The starting design was a 78-residue minibinder set against a phage protein from Clostridiaceae. Every effect on binding described here, like every structure, came from a prediction model and not from a laboratory measurement.

Target: MGIMDIVKKAATGATDEENRKNREKMREIFDGAVADGSAYKLLYCKAENYTDAVLVKVTMHSSYIVGCKESAPRTIAVVPIDADLTAVGEPYIFTKENGGISNASMMGYCSVSNTQYGFTLVPFDYQPGVNRGSKYTLSLRQTQEEIKEFKAFFKKGL

Starting design: MRLPFDDDDDLAGLTIEFRTEDGWVSLEIDRNGEVVDSDDFKGASRVTLSPSDFPNASELDRAIDALARLGVEFRVIR

A model of the two together, with the target as the first chain:
């Protein structure tokens, strides 16, 4: 990895190659896990689950590929992944039919739930110089426009 | 928000902070139990773990494996 790649990664969160590879892999994983996957717009999201106990504090750093489909039916699909894209969990599907409710807060949290399960998701928005959680974060670039569109989808609801 | 299924916990990375005589000391491990960052446990750090302090058994197991790999003295209490 050359100096140019190191600087670009520090500034944007990923090298050009990392970004291309990981975006392609995200699409492949999602399309393999979710029916009609090509109809979804995808965004990488994170979640933290914190346990504060007497002798330990545990923070779980989770990663998700989240897809939004506008119609037929309007759907949110959440696919758990690891930060290296080497393992994939079972997809979670949210529609009006299964009681799906979504929202987006002013603080940037995107929530989605149905009668069985739910998530509080943070659209990944790389911040240069912030290293917290970086070892648990997929290296890719997501534009402000992509993040804004995603939040608008969640805010509108199912 | 809580994860819906225990199987998804295996995909997560962990940041674990341990209580020691000298304060809190942190350790970061990936889903495979590999240490990706750690504070310096040298000096006087001894770690006591309770299974009830962990969300589930897999996090405890990853913590134990990581401490053992670092050569950190620890004990597990009920």

The binder's first strand lay alongside a target strand, with G13, T15, E17 and R19 making backbone hydrogen bonds to target H61, T59, K57 and L55, respectively. The loop before it reached target P80, A87 and Y92, while a later loop, binder residues 53 to 55, sat near target V56 and V58. Each candidate was made from the template, the best design up to that point, and compared with it.

## Candidate 1: L11F

Taken alone, the L11F variant was predicted to bind less tightly than the template. The loop leucine had nestled against target P80, I81 and A87. Phenylalanine kept P80 and A87 but traded I81 for V88 and G89, and binder D8 lost touch with target P80. The rigid ring probably fitted this hollow less well than a branched chain.

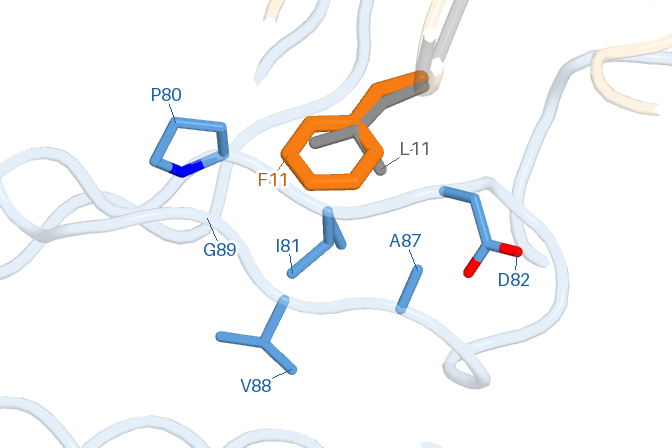
Binder L11F near target P80, I81 and A87, with the old side chain gray, the new one orange and target residues blue. These views use one predicted model apiece and draw its polar contacts as dashes; the text follows the consensus of the predictions, so the two can differ.

## Candidate 2: L3H, I16M

Given L3H and I16M, the model expected essentially unaltered binding. Histidine reached target F119, where leucine had found no lasting partner, and methionine settled on target V58, which isoleucine had only grazed. The added contact brought no evident benefit, and the template stayed.

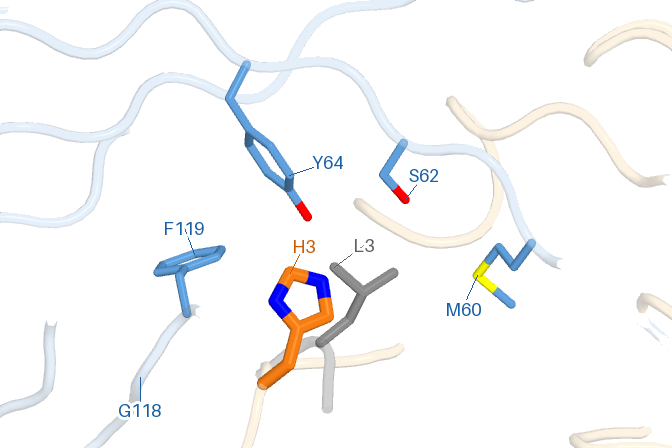
Binder L3H with target M60, S62, Y64 and F119.

## Candidate 3: V36F, P55S

With V36F and P55S, the modelled complex seemed far more loosely bound. Valine had rested on target K135, and proline on target T51 and V58, but the variant could not be placed reliably. Crowding by the ring or a floppier loop without proline could have been responsible.

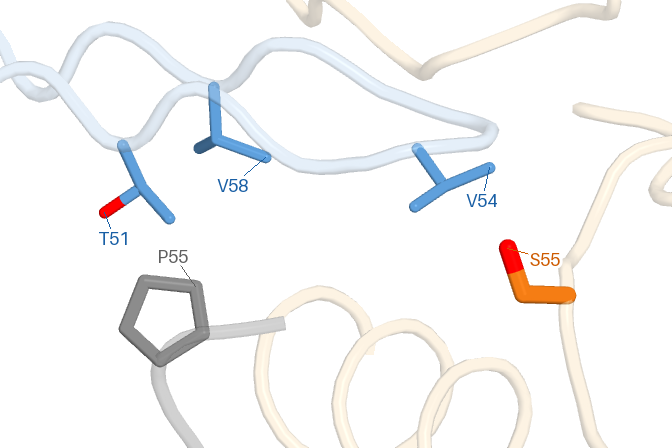
Binder P55S, with the variant laid onto the earlier pose, beside target T51, V54 and V58.

## Candidate 4: D53A

For D53A, predicted binding was higher, and this candidate became the template. The aspartate had touched target A53 and V56 and hydrogen-bonded to the backbone of target L55. Alanine only brushed the area, and binder W24 and F54 also let go of target V56.

Less contact thus gave a better result. A carboxylate is costly to strip of water, and beside this largely nonpolar patch its hydrogen bond may not have repaid that cost.

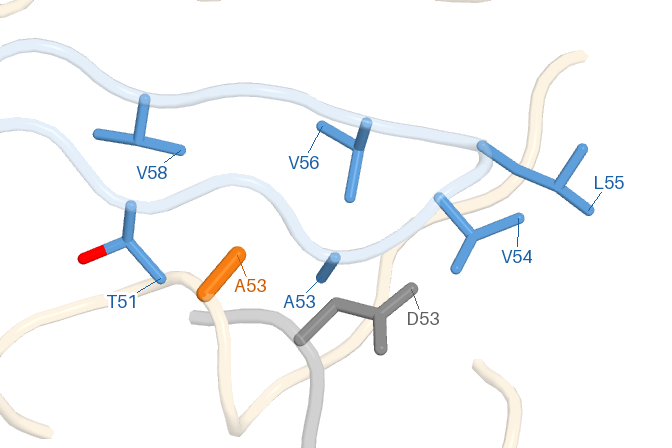
Binder D53A among target T51, A53, L55, V56 and V58.

## Candidate 5: D8F, I16W

The D8F and I16W variant was expected to bind much less tightly. Binder D8 had lain against target P80 and Y92, accepting a hydrogen bond from the tyrosine. Phenylalanine, unable to do so, moved to target M60. Tryptophan kept isoleucine's contact with target V58, but binder F54 lost its own, perhaps crowded out. Either edit could have done the damage.

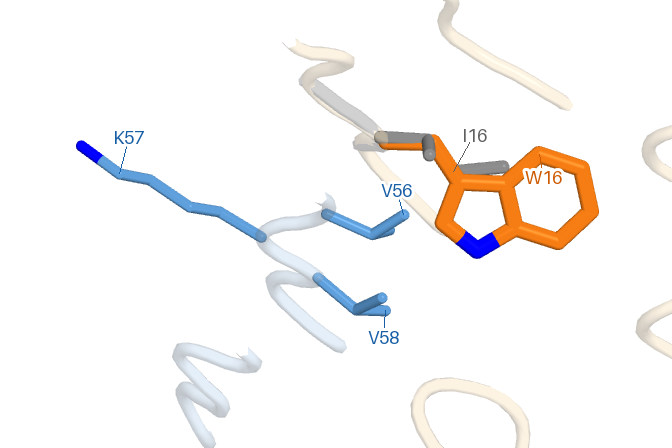
Binder I16W beside target V56, K57 and V58.

## Candidate 6: L14A, E28K, T48V, S52Y

Given L14A, E28K, T48V and S52Y, the model expected little change in binding, and the template stayed. Alanine preserved leucine's contact with target M60 and its backbone hydrogen bond to target Y136. Lysine still touched Y136 but lacked glutamate's hydrogen bond to it. Valine met target L55 as threonine had, and position 52 remained peripheral. Gains and losses may have cancelled.

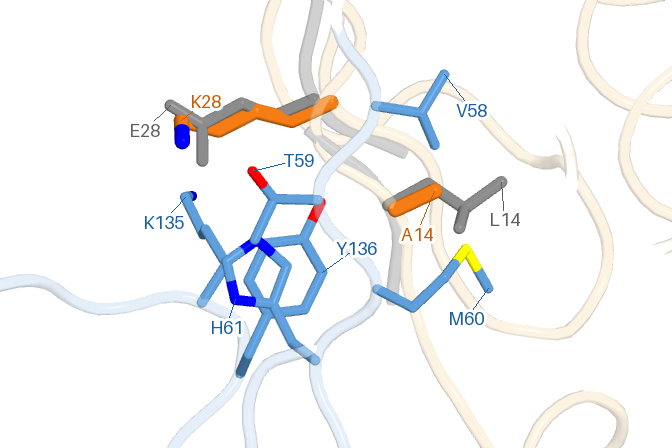
Binder L14A and E28K with target V58, M60, K135 and Y136.

## Candidate 7: L11A, E17R

With L11A and E17R, the predicted complex seemed much looser. Arginine kept the backbone pairing with target K57, though it brought a like charge near that lysine. Alanine gave up leucine's hold on target P80, I81 and A87, and binder D8 came away from target P80 and Y92. Together with L11F, this suggested that leucine helped seat the loop, although E17R may have contributed.

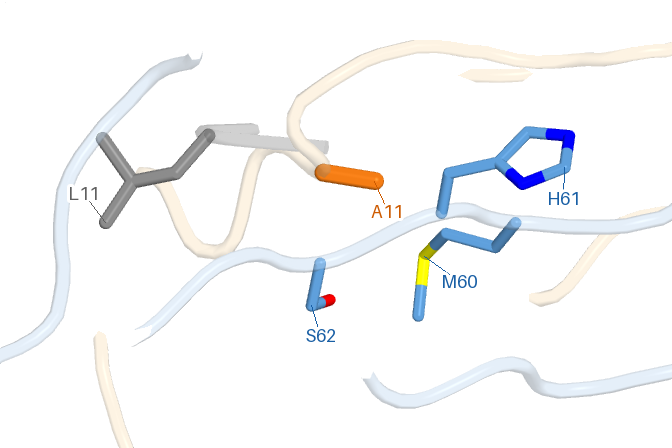
Binder L11A, with the old binder laid onto the new pose, and target M60, H61 and S62.

## Candidate 8: G13I, A53Y

For G13I and A53Y, computed binding was far lower. Isoleucine kept glycine's pairing with target H61 and leaned on target Y136, whose hydrogen bonds to the backbone of binder L14 and I29 disappeared. Tyrosine pressed on target A53 and V56, which alanine had only skimmed. Added bulk at either site may have disturbed the fit.

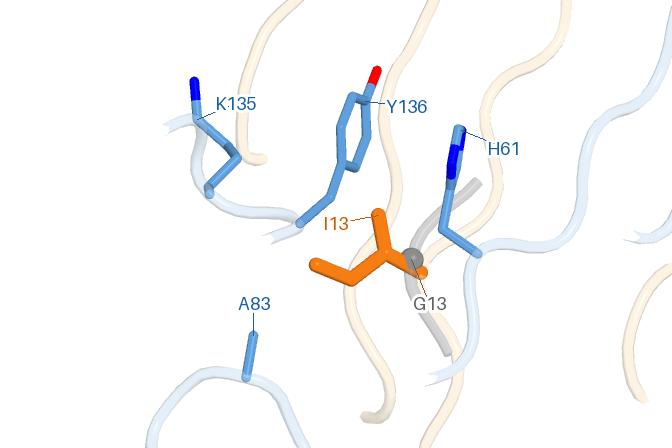
Binder G13I near target H61, K135 and Y136.

## Candidate 9: L14F, R19L, A53L, F54K

The variant combining L14F, R19L, A53L and F54K was predicted to bind far less tightly, and no dependable arrangement emerged. In the template, L14, R19 and F54 had touched target M60, L55 and V58, respectively. Putting a charged lysine against a valine was one plausible cause among several.

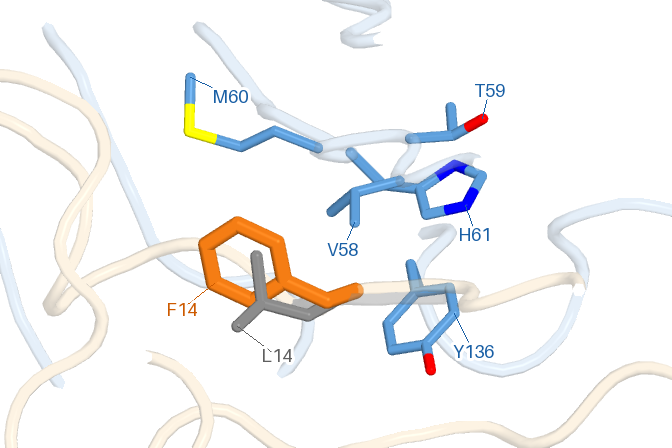
Binder L14F with target V58, M60, H61 and Y136.

## Candidate 10: L14A

Given L14A alone, the model expected greatly diminished binding and could not settle on a placement. Shortening the leucine presumably removed nonpolar cover from target M60. Yet the same edit had been tolerated in candidate 6, so its cost apparently depended on the accompanying edits, in a way the contacts did not explain.

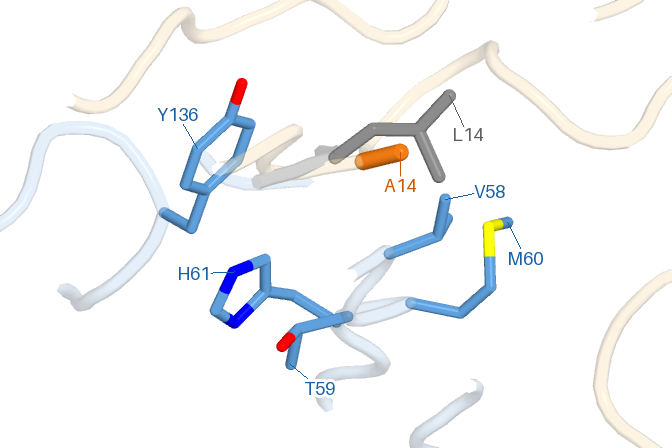
Binder L14A with target V58, M60, H61 and Y136.

## Candidate 11: R31N, P55F

With R31N and P55F, the modelled complex seemed far more weakly held, and its geometry was uncertain. Arginine had formed a salt bridge with target D82, which a short, neutral asparagine cannot make. Proline had rested on target M60. Both candidates that replaced this proline had lost their footing, though each carried another edit.

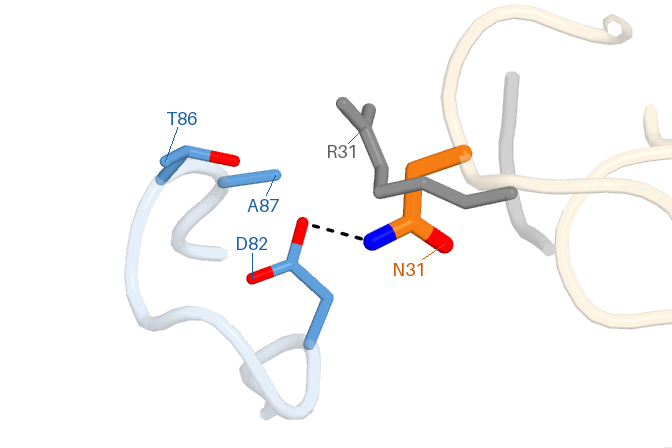
Binder R31N near target D82, T86 and A87.

## Candidate 12: A12S, W24Q

For A12S and W24Q, predicted binding was much lower, again without a trustworthy placement. Alanine had touched target M60, and tryptophan had covered target L55 and K57. Both edits put polar groups where nonpolar surfaces had met, which might have explained the loss.

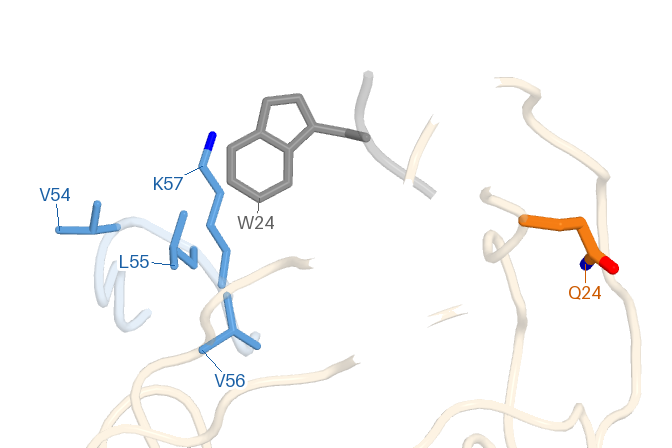
Binder W24Q, with the variant laid onto the earlier pose, beside target L55, V56 and K57.

## Candidate 13: R2L, F5Y, W24V, E59Q

The R2L, F5Y, W24V and E59Q variant was expected to bind more tightly, and it became the template. Valine gave up tryptophan's contacts with target L55 and K57, so the large ring was dispensable here. Tyrosine just reached target V88 to E90, while binder L2 and the helix residue Q59 had no consistent partner.

The binder shifted as a whole, bringing its L14 onto target V58 and letting its T15 hydrogen-bond to target Y136. This reseating may have been the benefit, but no single edit could be credited.

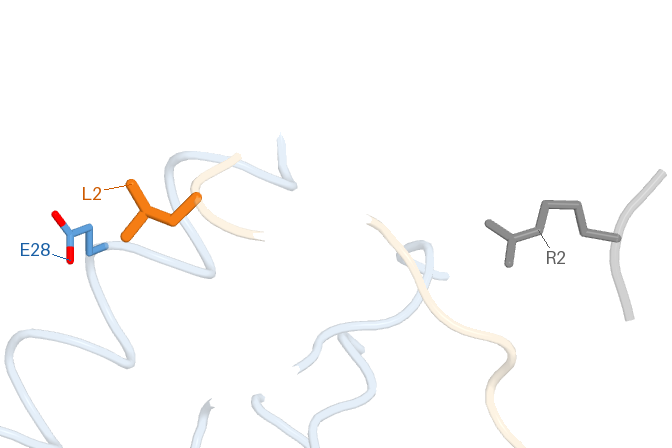
Binder R2L, with the old binder laid onto the new pose, and target E28.

## Candidate 14: D9A

Given D9A, the model expected about the same binding, and the template stayed. Alanine touched target M60 just as aspartate had, suggesting that this loop contact did not need the carboxylate.

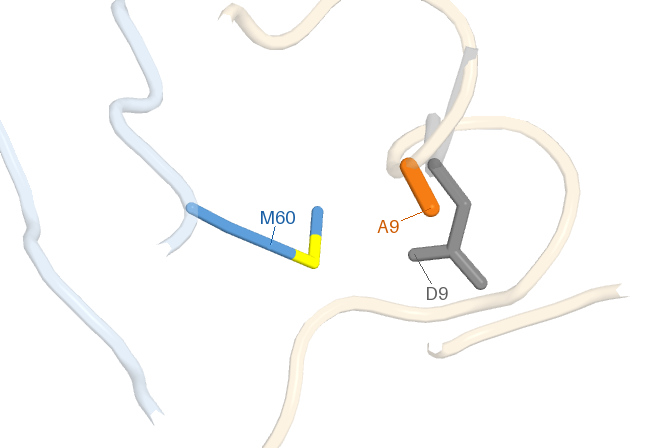
Binder D9A beside target M60.

## Candidate 15: V36L, T48V

With V36L and T48V, the predicted complex seemed more tightly bound, and both edits entered the template. Each kept its partners: target K135 and Y136 for position 36, and target L55 for position 48. Nearby, binder E28 gained a hydrogen bond to target S134, and target Y136 traded its hydrogen bonds with binder L14 and T15 for one to the backbone of binder L11.

The longer leucine may have adjusted the fit against this target loop, while valine offered target L55 a methyl in place of a hydroxyl. Their separate shares were unknown.

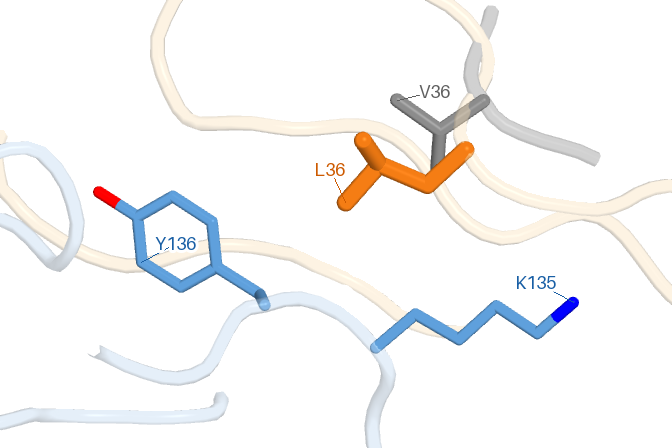
Binder V36L against target K135 and Y136.

## Candidate 16: D8P, R31Q

For D8P and R31Q, computed binding was lower, and the template stayed. Proline remained against target P80 and Y92 but lost the hydrogen bond to Y92. Glutamine reduced the salt bridge with target D82 to a neutral hydrogen bond and no longer touched target Y136. Weakening either polar anchor could have accounted for the drop.

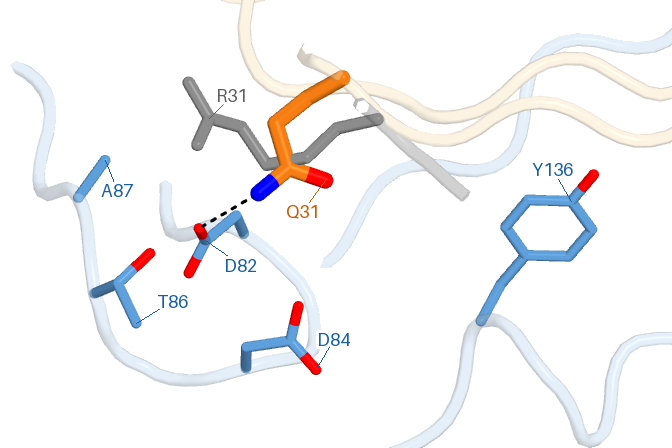
Binder R31Q near target D82, D84 and Y136.

## What the target wanted

The best design was candidate 15, carrying R2L, F5Y, W24V, V36L, T48V, D53A and E59Q. It was predicted to bind far better than the start, with a confidently modelled interface.

Final design: MLLPYDDDDDLAGLTIEFRTEDGVVSLEIDRNGEVLDSDDFKGASRVVLSPSAFPNASQLDRAIDALARLGVEFRVIR

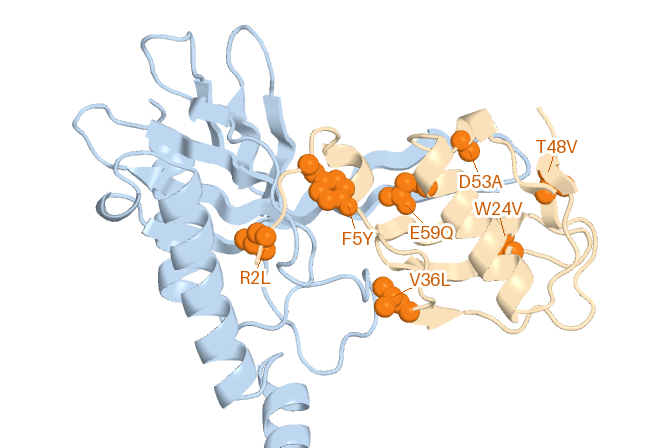
The whole final complex, with the target pale blue, the binder pale orange and side chains that differ from the start as orange spheres.

The predictions favored a binder strand, residues 13 to 19, paired with the target from L55 to H61 and flanked by nonpolar side chains. Binder L11 sat against target P80, I81 and A87, while binder L14, F54 and P55 covered target V58 and M60. Binder L36 against target K135 and Y136 and binder V48 against target L55 were favored as a pair. Position 53 did best as a small, uncharged alanine.

At the edges, the predictions favored keeping binder D8 as a hydrogen-bond acceptor for target Y92 and binder R31 as a positive partner for target D82, though neither was changed alone. The clearest things to avoid were a ring at binder position 11, trimming L14 on its own, and aspartate at 53. Bulky additions at 13, 16 or 53 and replacement of P55 were also suspect, but were seen only in combination with other edits.